The target is an SH3 domain-containing protein from Ascaridoidea.

Target sequence, possibly one domain of the protein: MTQVRAVYEFEAQPNSGELSISVDEVLTVLREGIEGGWLEGRNSRGQLGLFPESYVVKIDPTAAAPVCVFSFFLFDQKLLLK

Starting nanobody, numbered sequentially along the chain: QVQLVESGGGLVQAGGSLRLSCAASGFTSDTYRIHWYRQAPGKEREWVAAILGSGGYTHYADSVKGRFTISRDNAKNTVYLQMNSLKPEDTAVYYCNVKEPPPTGRTYHYWGQGTQVTVSS

All structures and binding effects described here are computed estimates, which only experiments could confirm.

The first round makes the edit Thr104→Gly in the binder's CDR3 loop, where the threonine has no lasting contact with the target. Computed binding goes up, and the edit is kept. Gly104 only grazes the target's Tyr8, too little to explain the gain. Glycine allows backbone angles that a branched residue resists, so the loop may settle more easily against the surface.

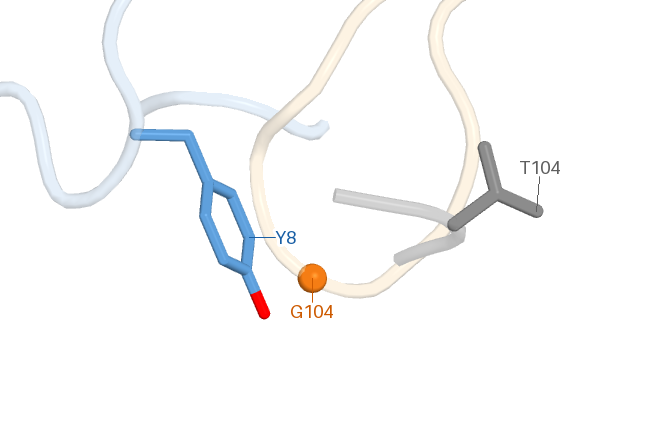
Thr104→Gly near the target's Tyr8, with the old binder laid onto the new pose, the old side chain in gray, the new residue in orange and target residues in blue. These views use one predicted model apiece and draw its polar contacts as dashes; some don't hold up in repeat predictions, and the text doesn't count them.

Round two tries Pro102→Phe in the same loop. In the best design so far, this proline just brushes the target's Tyr55. Computed binding goes up sharply, and the phenylalanine is carried forward. The new contact is a hydrogen bond from the backbone of Phe102 to Tyr55. Proline restricts the chain and has no amide hydrogen to donate, so the benefit may owe more to a freed backbone than to the aromatic ring.

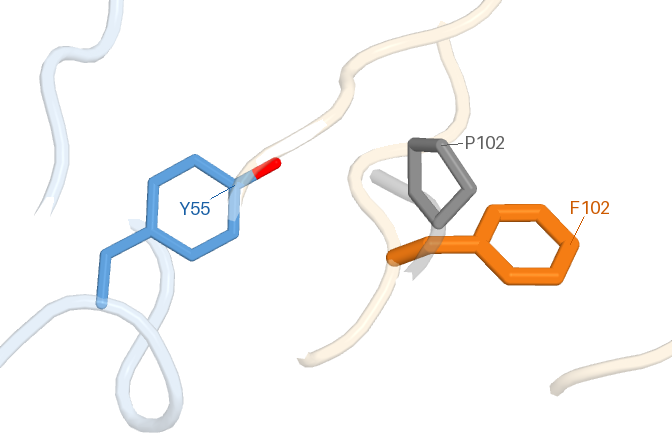
Pro102→Phe beside the target's Tyr55, with the old binder laid onto the new pose.

Round three combines Tyr32→Leu/Ser54→Arg. The binder's Tyr32, in CDR1, lies at the edge of the target's Trp38. Its Ser54, in CDR2, rests against the target's Glu35 and hydrogen-bonds to that residue's backbone. Computed binding goes down steeply, and both edits are dropped. Arg54 forms a salt bridge with Glu35 but gives up the backbone bond, Leu32 has no stable contact, and the binder's Arg33 loses a hydrogen bond to the target's Ser16. This round cannot divide the blame, but it shows that a new charge pair does not guarantee a better design.

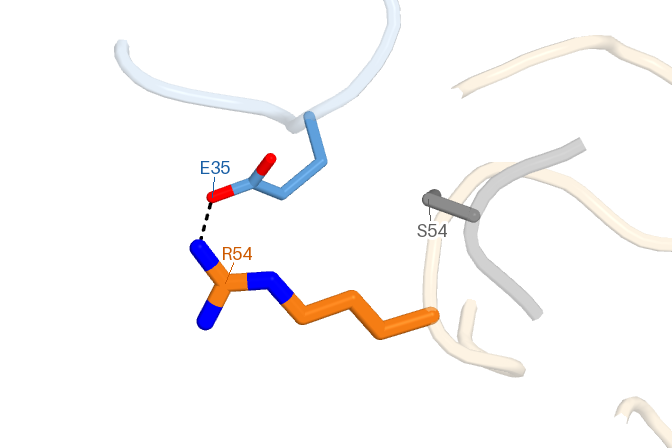
Ser54→Arg in the binder, beside the target's Glu35.

Next comes Tyr57→Asp/Lys99→His. Tyr57, in CDR2, hydrogen-bonds to the target's Arg31 and lies against its Ile34 and Leu50. Lys99, in CDR3, leans on the target's Phe10, bonds to the backbone of Glu11 and makes a salt bridge with Glu18. Computed binding goes down by a wide margin, so the pair is discarded. Asp57 falls out of contact. His99 still meets Phe10 and hydrogen-bonds to Glu18, but the salt bridge and backbone bond disappear, as does the contact between the binder's Trp47 and the target's Gln13. Either shorter side chain could be responsible.

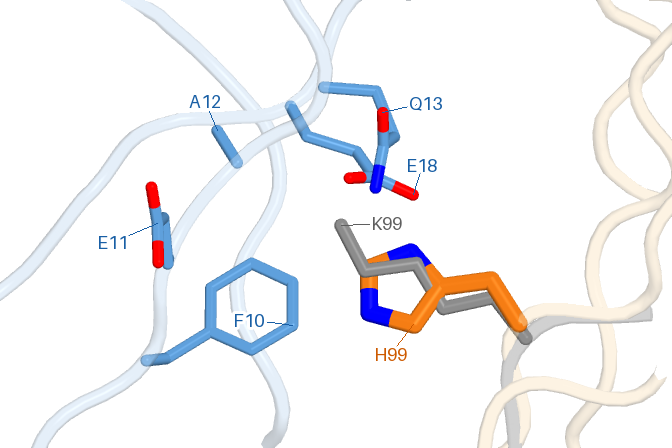
Lys99→His among the target's Phe10, Glu11, Gln13 and Glu18.

Round five tests Arg33→Lys in CDR1. The arginine forms a salt bridge with the target's Glu18, hydrogen-bonds to Ser16 and its backbone, and rests on Trp38. Computed binding goes down sharply, and arginine stays. Lysine makes the same kinds of contact, and the only visible loss is the binder's Ser54 packing against the target's Glu35, so the contacts do not account for the size of the drop. Arginine's flat guanidinium group may fit between a carboxylate and an indole ring better than lysine's compact amine.

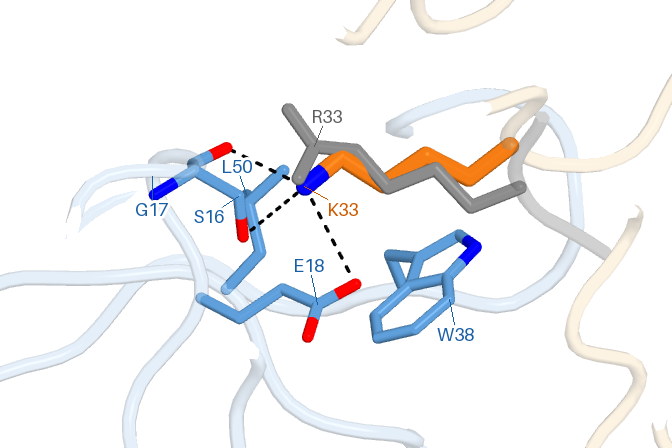
Arg33→Lys with the target's Ser16, Glu18 and Trp38.

In round six the edit is Pro101→Ala, at a CDR3 residue that sits against the target's Trp38, Pro52 and Tyr55. Computed binding stays about level, and the edit is not adopted. Alanine keeps Pro52 and Tyr55 but no longer reaches Trp38, and the binder's His35 stops packing against the target's Gln13. A methyl group seems to be enough for this hydrophobic patch.

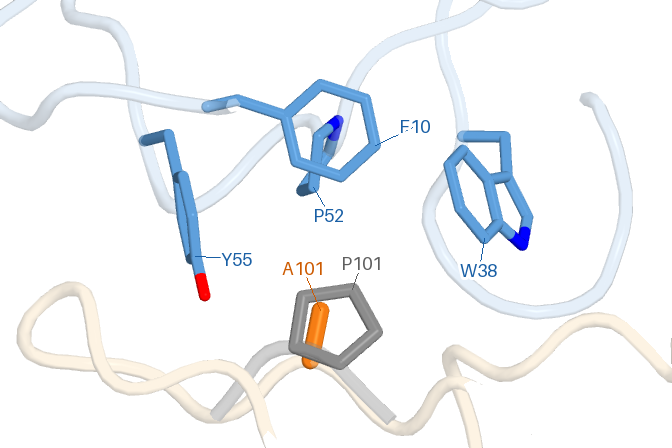
Pro101→Ala facing the target's Trp38, Pro52 and Tyr55.

Round seven takes Tyr32→Leu by itself, replacing the ring that skims the target's Trp38. Computed binding goes down, and the best design so far is unchanged. Leucine touches Trp38 just as lightly. The binder's Arg33 again loses a hydrogen bond to the target's Ser16, while its Tyr57 gains one to the target's Glu40, which suggests an indirect effect on how the loops sit. The larger fall in round three hints that Arg54 added a cost of its own.

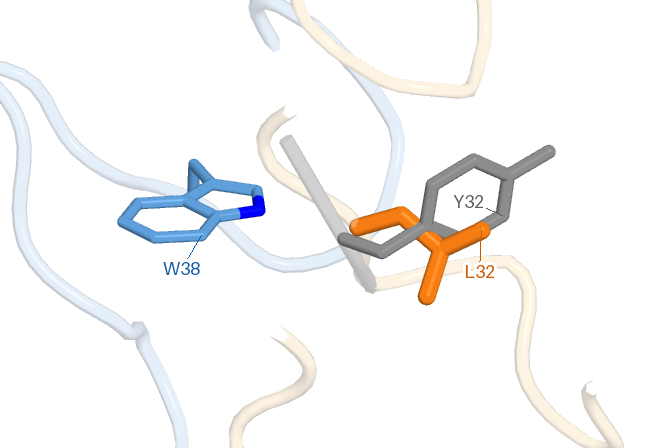
Tyr32→Leu next to the target's Trp38.

Round eight makes Ser54→Gly, removing the binder side chain that rests on the target's Glu35 and bonds to its backbone. Computed binding hardly moves, and serine is retained. Glycine makes only faint contact with Glu35, so the serine's hydrogen bond appears to be worth little, perhaps because water can take its place.

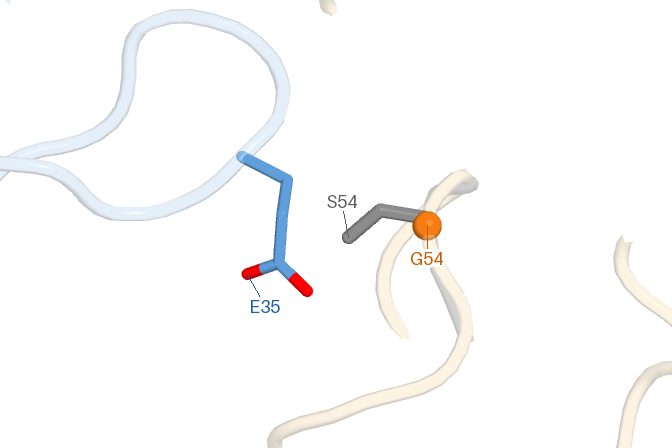
Ser54→Gly in the binder, near the target's Glu35.

Round nine pairs Tyr32→Leu/Pro101→Ala. Both original residues meet the target's Trp38, the tyrosine lightly and the proline as part of a patch that includes Pro52 and Tyr55. Computed binding goes up, and both edits join the best design so far. Leu32 still skims Trp38, Ala101 holds Pro52 and Tyr55, and the binder's Thr31 now reaches the target's Pro52. Two hydrogen bonds are lost, from the binder's Arg33 to Ser16 and from its Phe102 backbone to Tyr55. Neither edit helped alone, so the gain belongs to the combination. Trimming both residues may let CDR1 and CDR3 settle together on this patch.

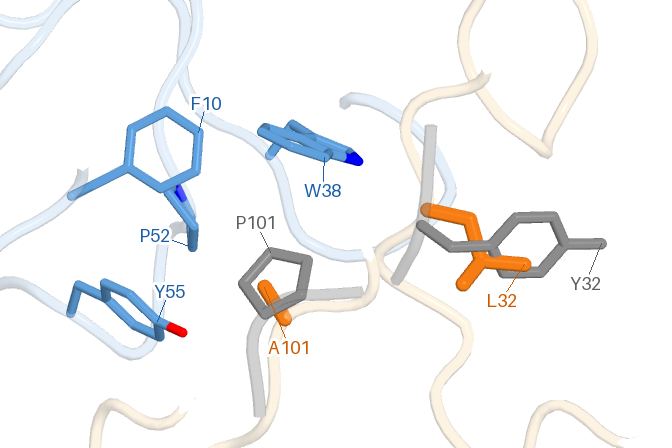
Tyr32→Leu/Pro101→Ala around the target's Trp38, Pro52 and Tyr55.

The tenth round tries His35→Gln in CDR1. The histidine lies against the target's Gln13 and hydrogen-bonds to its Glu18. Computed binding goes down steeply, and the edit is rejected. Glutamine only grazes Gln13 and misses Glu18. The binder's Trp47 also loses the target's Asn15, although its Arg33 regains the bond to Ser16. A rigid imidazole probably presents a packing face and a hydrogen-bond donor together in a way the flexible amide does not.

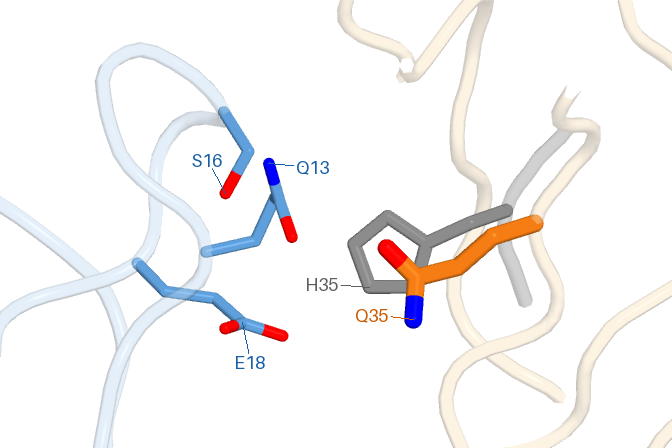
His35→Gln with the target's Gln13, Ser16 and Glu18.

Round eleven adds a methyl group to CDR3 with Gly105→Ala. The glycine passes close to the target's Tyr8, Glu9 and Tyr55, touching each lightly. Computed binding goes down a long way, so glycine remains. Ala105 brushes only Tyr8, and the binder's Thr31 loses the target's Pro52. The backbone bond from Phe102 to Tyr55 returns without rescuing the design. The loop probably needs either glycine's backbone freedom or its lack of bulk here.

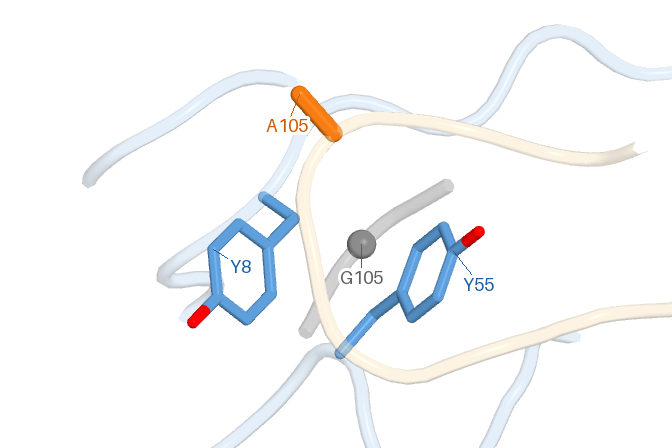
Gly105→Ala near the target's Tyr8 and Tyr55.

Round twelve reverses a charge with Lys99→Asp. The lysine spans the target's Phe10, the Glu11 backbone and Glu18, its salt-bridge partner. Computed binding goes down, and lysine is kept. Aspartate finds a hydrogen bond to the target's Gln13 but puts a negative charge close to Glu18. CDR1 rearranges too: Thr31 trades a bond to the target's Gly36 and contact with Pro52 for contact with Gly37, while Leu32 and Arg33 pick up new contacts. These apparently fail to offset the repulsion and the lost salt bridge.

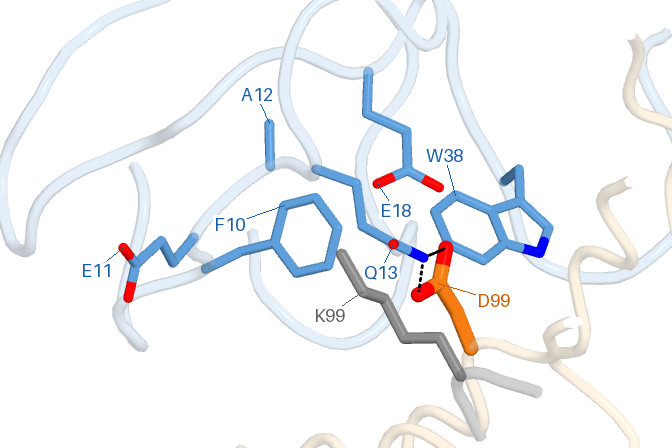
Lys99→Asp among the target's Phe10, Glu11, Gln13 and Glu18.

Round thirteen changes two CDR1 residues, Thr31→Glu/Arg33→Thr. Thr31 hydrogen-bonds to the backbone of the target's Gly36 through both its own backbone and its hydroxyl, and it rests on Trp38 and Pro52. Arg33 engages the target's Ser16, Glu18 and Trp38. Computed binding goes down sharply, and neither edit survives. The complex cannot be placed with confidence, so no new contacts can be described. Removing a positive charge and adding a negative one plausibly suits this acidic surface poorly, though the two effects cannot be separated.

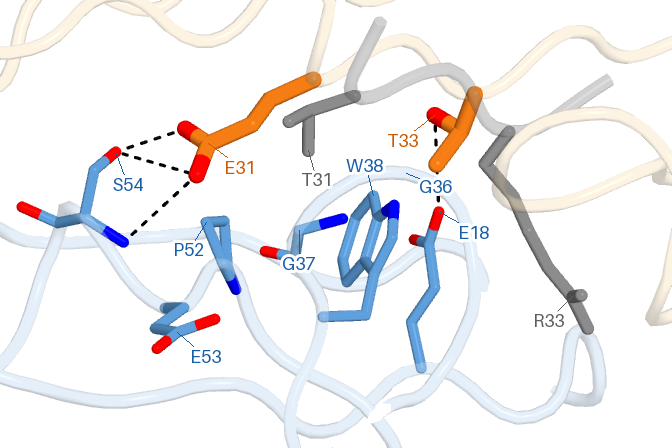
Thr31→Glu/Arg33→Thr with the target's Glu18, Gly36, Trp38 and Pro52.

With Tyr57→Val, round fourteen replaces the CDR2 ring that covers the target's Arg31, Ile34 and Leu50 and hydrogen-bonds to the arginine. Computed binding goes down heavily, and tyrosine stays. Valine only brushes Ile34 and Leu50 and misses Arg31, while the binder's Thr31 slips off the target's Pro52. Together with the aspartate of round four, this suggests that the site needs tyrosine's reach, and that a small side chain falls short whether charged or hydrophobic.

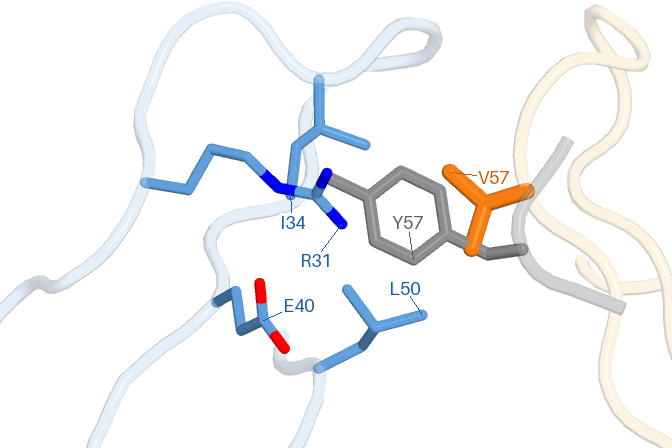
Tyr57→Val facing the target's Arg31, Ile34 and Leu50.

Round fifteen introduces Leu52→Tyr in CDR2, where the leucine nestles against the target's Trp38 and Leu50. Computed binding goes down steeply, and the edit is set aside. No reliable pose emerges, so the explanation is tentative: a longer, rigid ring with a polar tip may not fit the space that leucine fills.

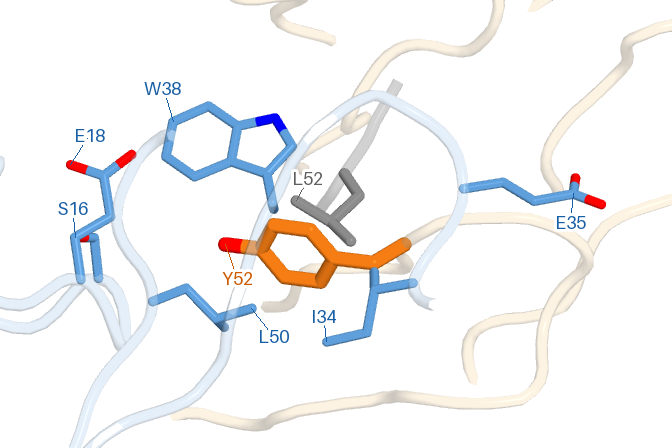
Leu52→Tyr near the target's Trp38 and Leu50.

Round sixteen makes Thr31→Ile, at the binder residue that bonds to the target's Gly36 backbone and touches Trp38 and Pro52. Computed binding goes down markedly, and threonine is retained. Isoleucine keeps only Trp38, losing Pro52 and both hydrogen bonds, and the binder's Pro103 parts from the target's Ser54. Both residues are branched, so the likely causes are the missing hydroxyl and extra bulk that holds the loop away from Gly36.

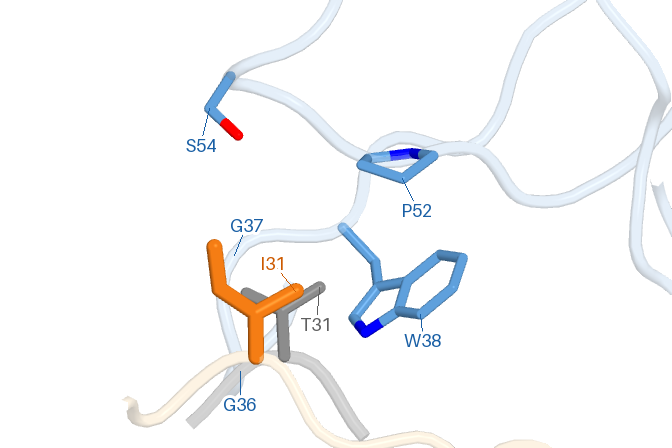
Thr31→Ile with the target's Gly36, Trp38 and Pro52.

Round seventeen tries Pro103→Asn/Gly104→Ser in CDR3. The proline rests on the target's Ser54, and the glycine lightly touches its Tyr8. Computed binding is essentially unchanged, and the pair is not taken up. Both contacts persist, and the backbone of the binder's Gly105 gains a hydrogen bond to the target's Tyr55. This stretch seems to tolerate small polar residues, so the gain in round one may reflect the removal of threonine's branch more than a strict need for glycine.

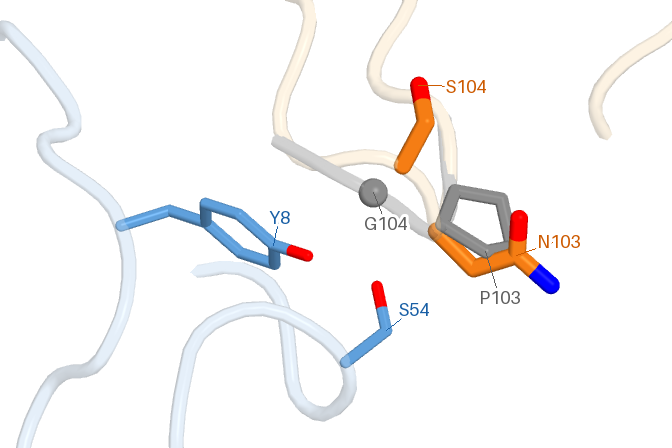
Pro103→Asn/Gly104→Ser near the target's Tyr8 and Ser54.

The best design overall is that of round nine, carrying Tyr32→Leu/Pro101→Ala/Pro102→Phe/Thr104→Gly. Its modelled interface is confident, and its computed binding is far above that of the starting nanobody.

Final sequence: QVQLVESGGGLVQAGGSLRLSCAASGFTSDTLRIHWYRQAPGKEREWVAAILGSGGYTHYADSVKGRFTISRDNAKNTVYLQMNSLKPEDTAVYYCNVKEAFPGGRTYHYWGQGTQVTVSS

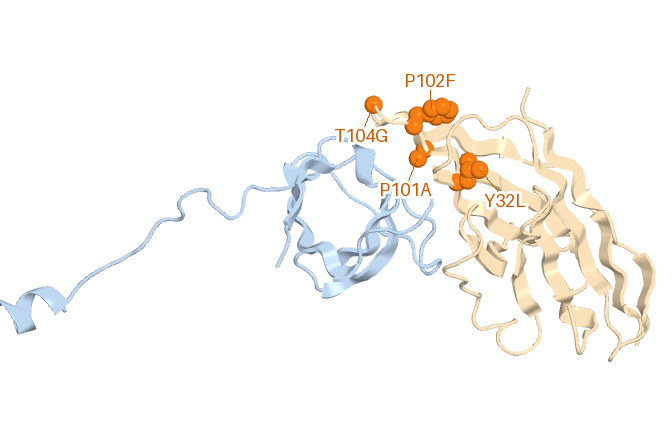
The whole final complex, with the target in pale blue, the binder in pale orange and the side chains that differ from the start as orange spheres.

For this target, the predictions favor a binder that surrounds the target's Glu18 with positive charge and hydrogen-bond donors: arginine specifically at position 33, histidine at 35 and lysine at 99. Around the target's Trp38 they favor closely fitted side chains, with the binder's Thr31 bonding to the Gly36 backbone and its Leu52 resting on Trp38 and Leu50. The binder's Tyr57 supplies the long aromatic side chain that spans the target's Arg31, Ile34 and Leu50. The binder's Tyr37, Trp47 and His59 meet the target's loop from Gln13 to Gly17, and its Arg106 and Thr107 bond to the target's Tyr55, though none of these five was varied.

The predicted gains come from residues with modest direct contacts, mostly in CDR3: phenylalanine in place of proline at 102, glycine at 104, and alanine at 101 when paired with leucine at 32. Binder position 54 accepts serine or glycine, but 105 appears to need glycine. The predictions argue against negative charge near the target's Glu18, shortening the binder's Tyr57, enlarging its residues 31, 52 or 105, and assuming that a similar side chain can stand in for Arg33 or His35.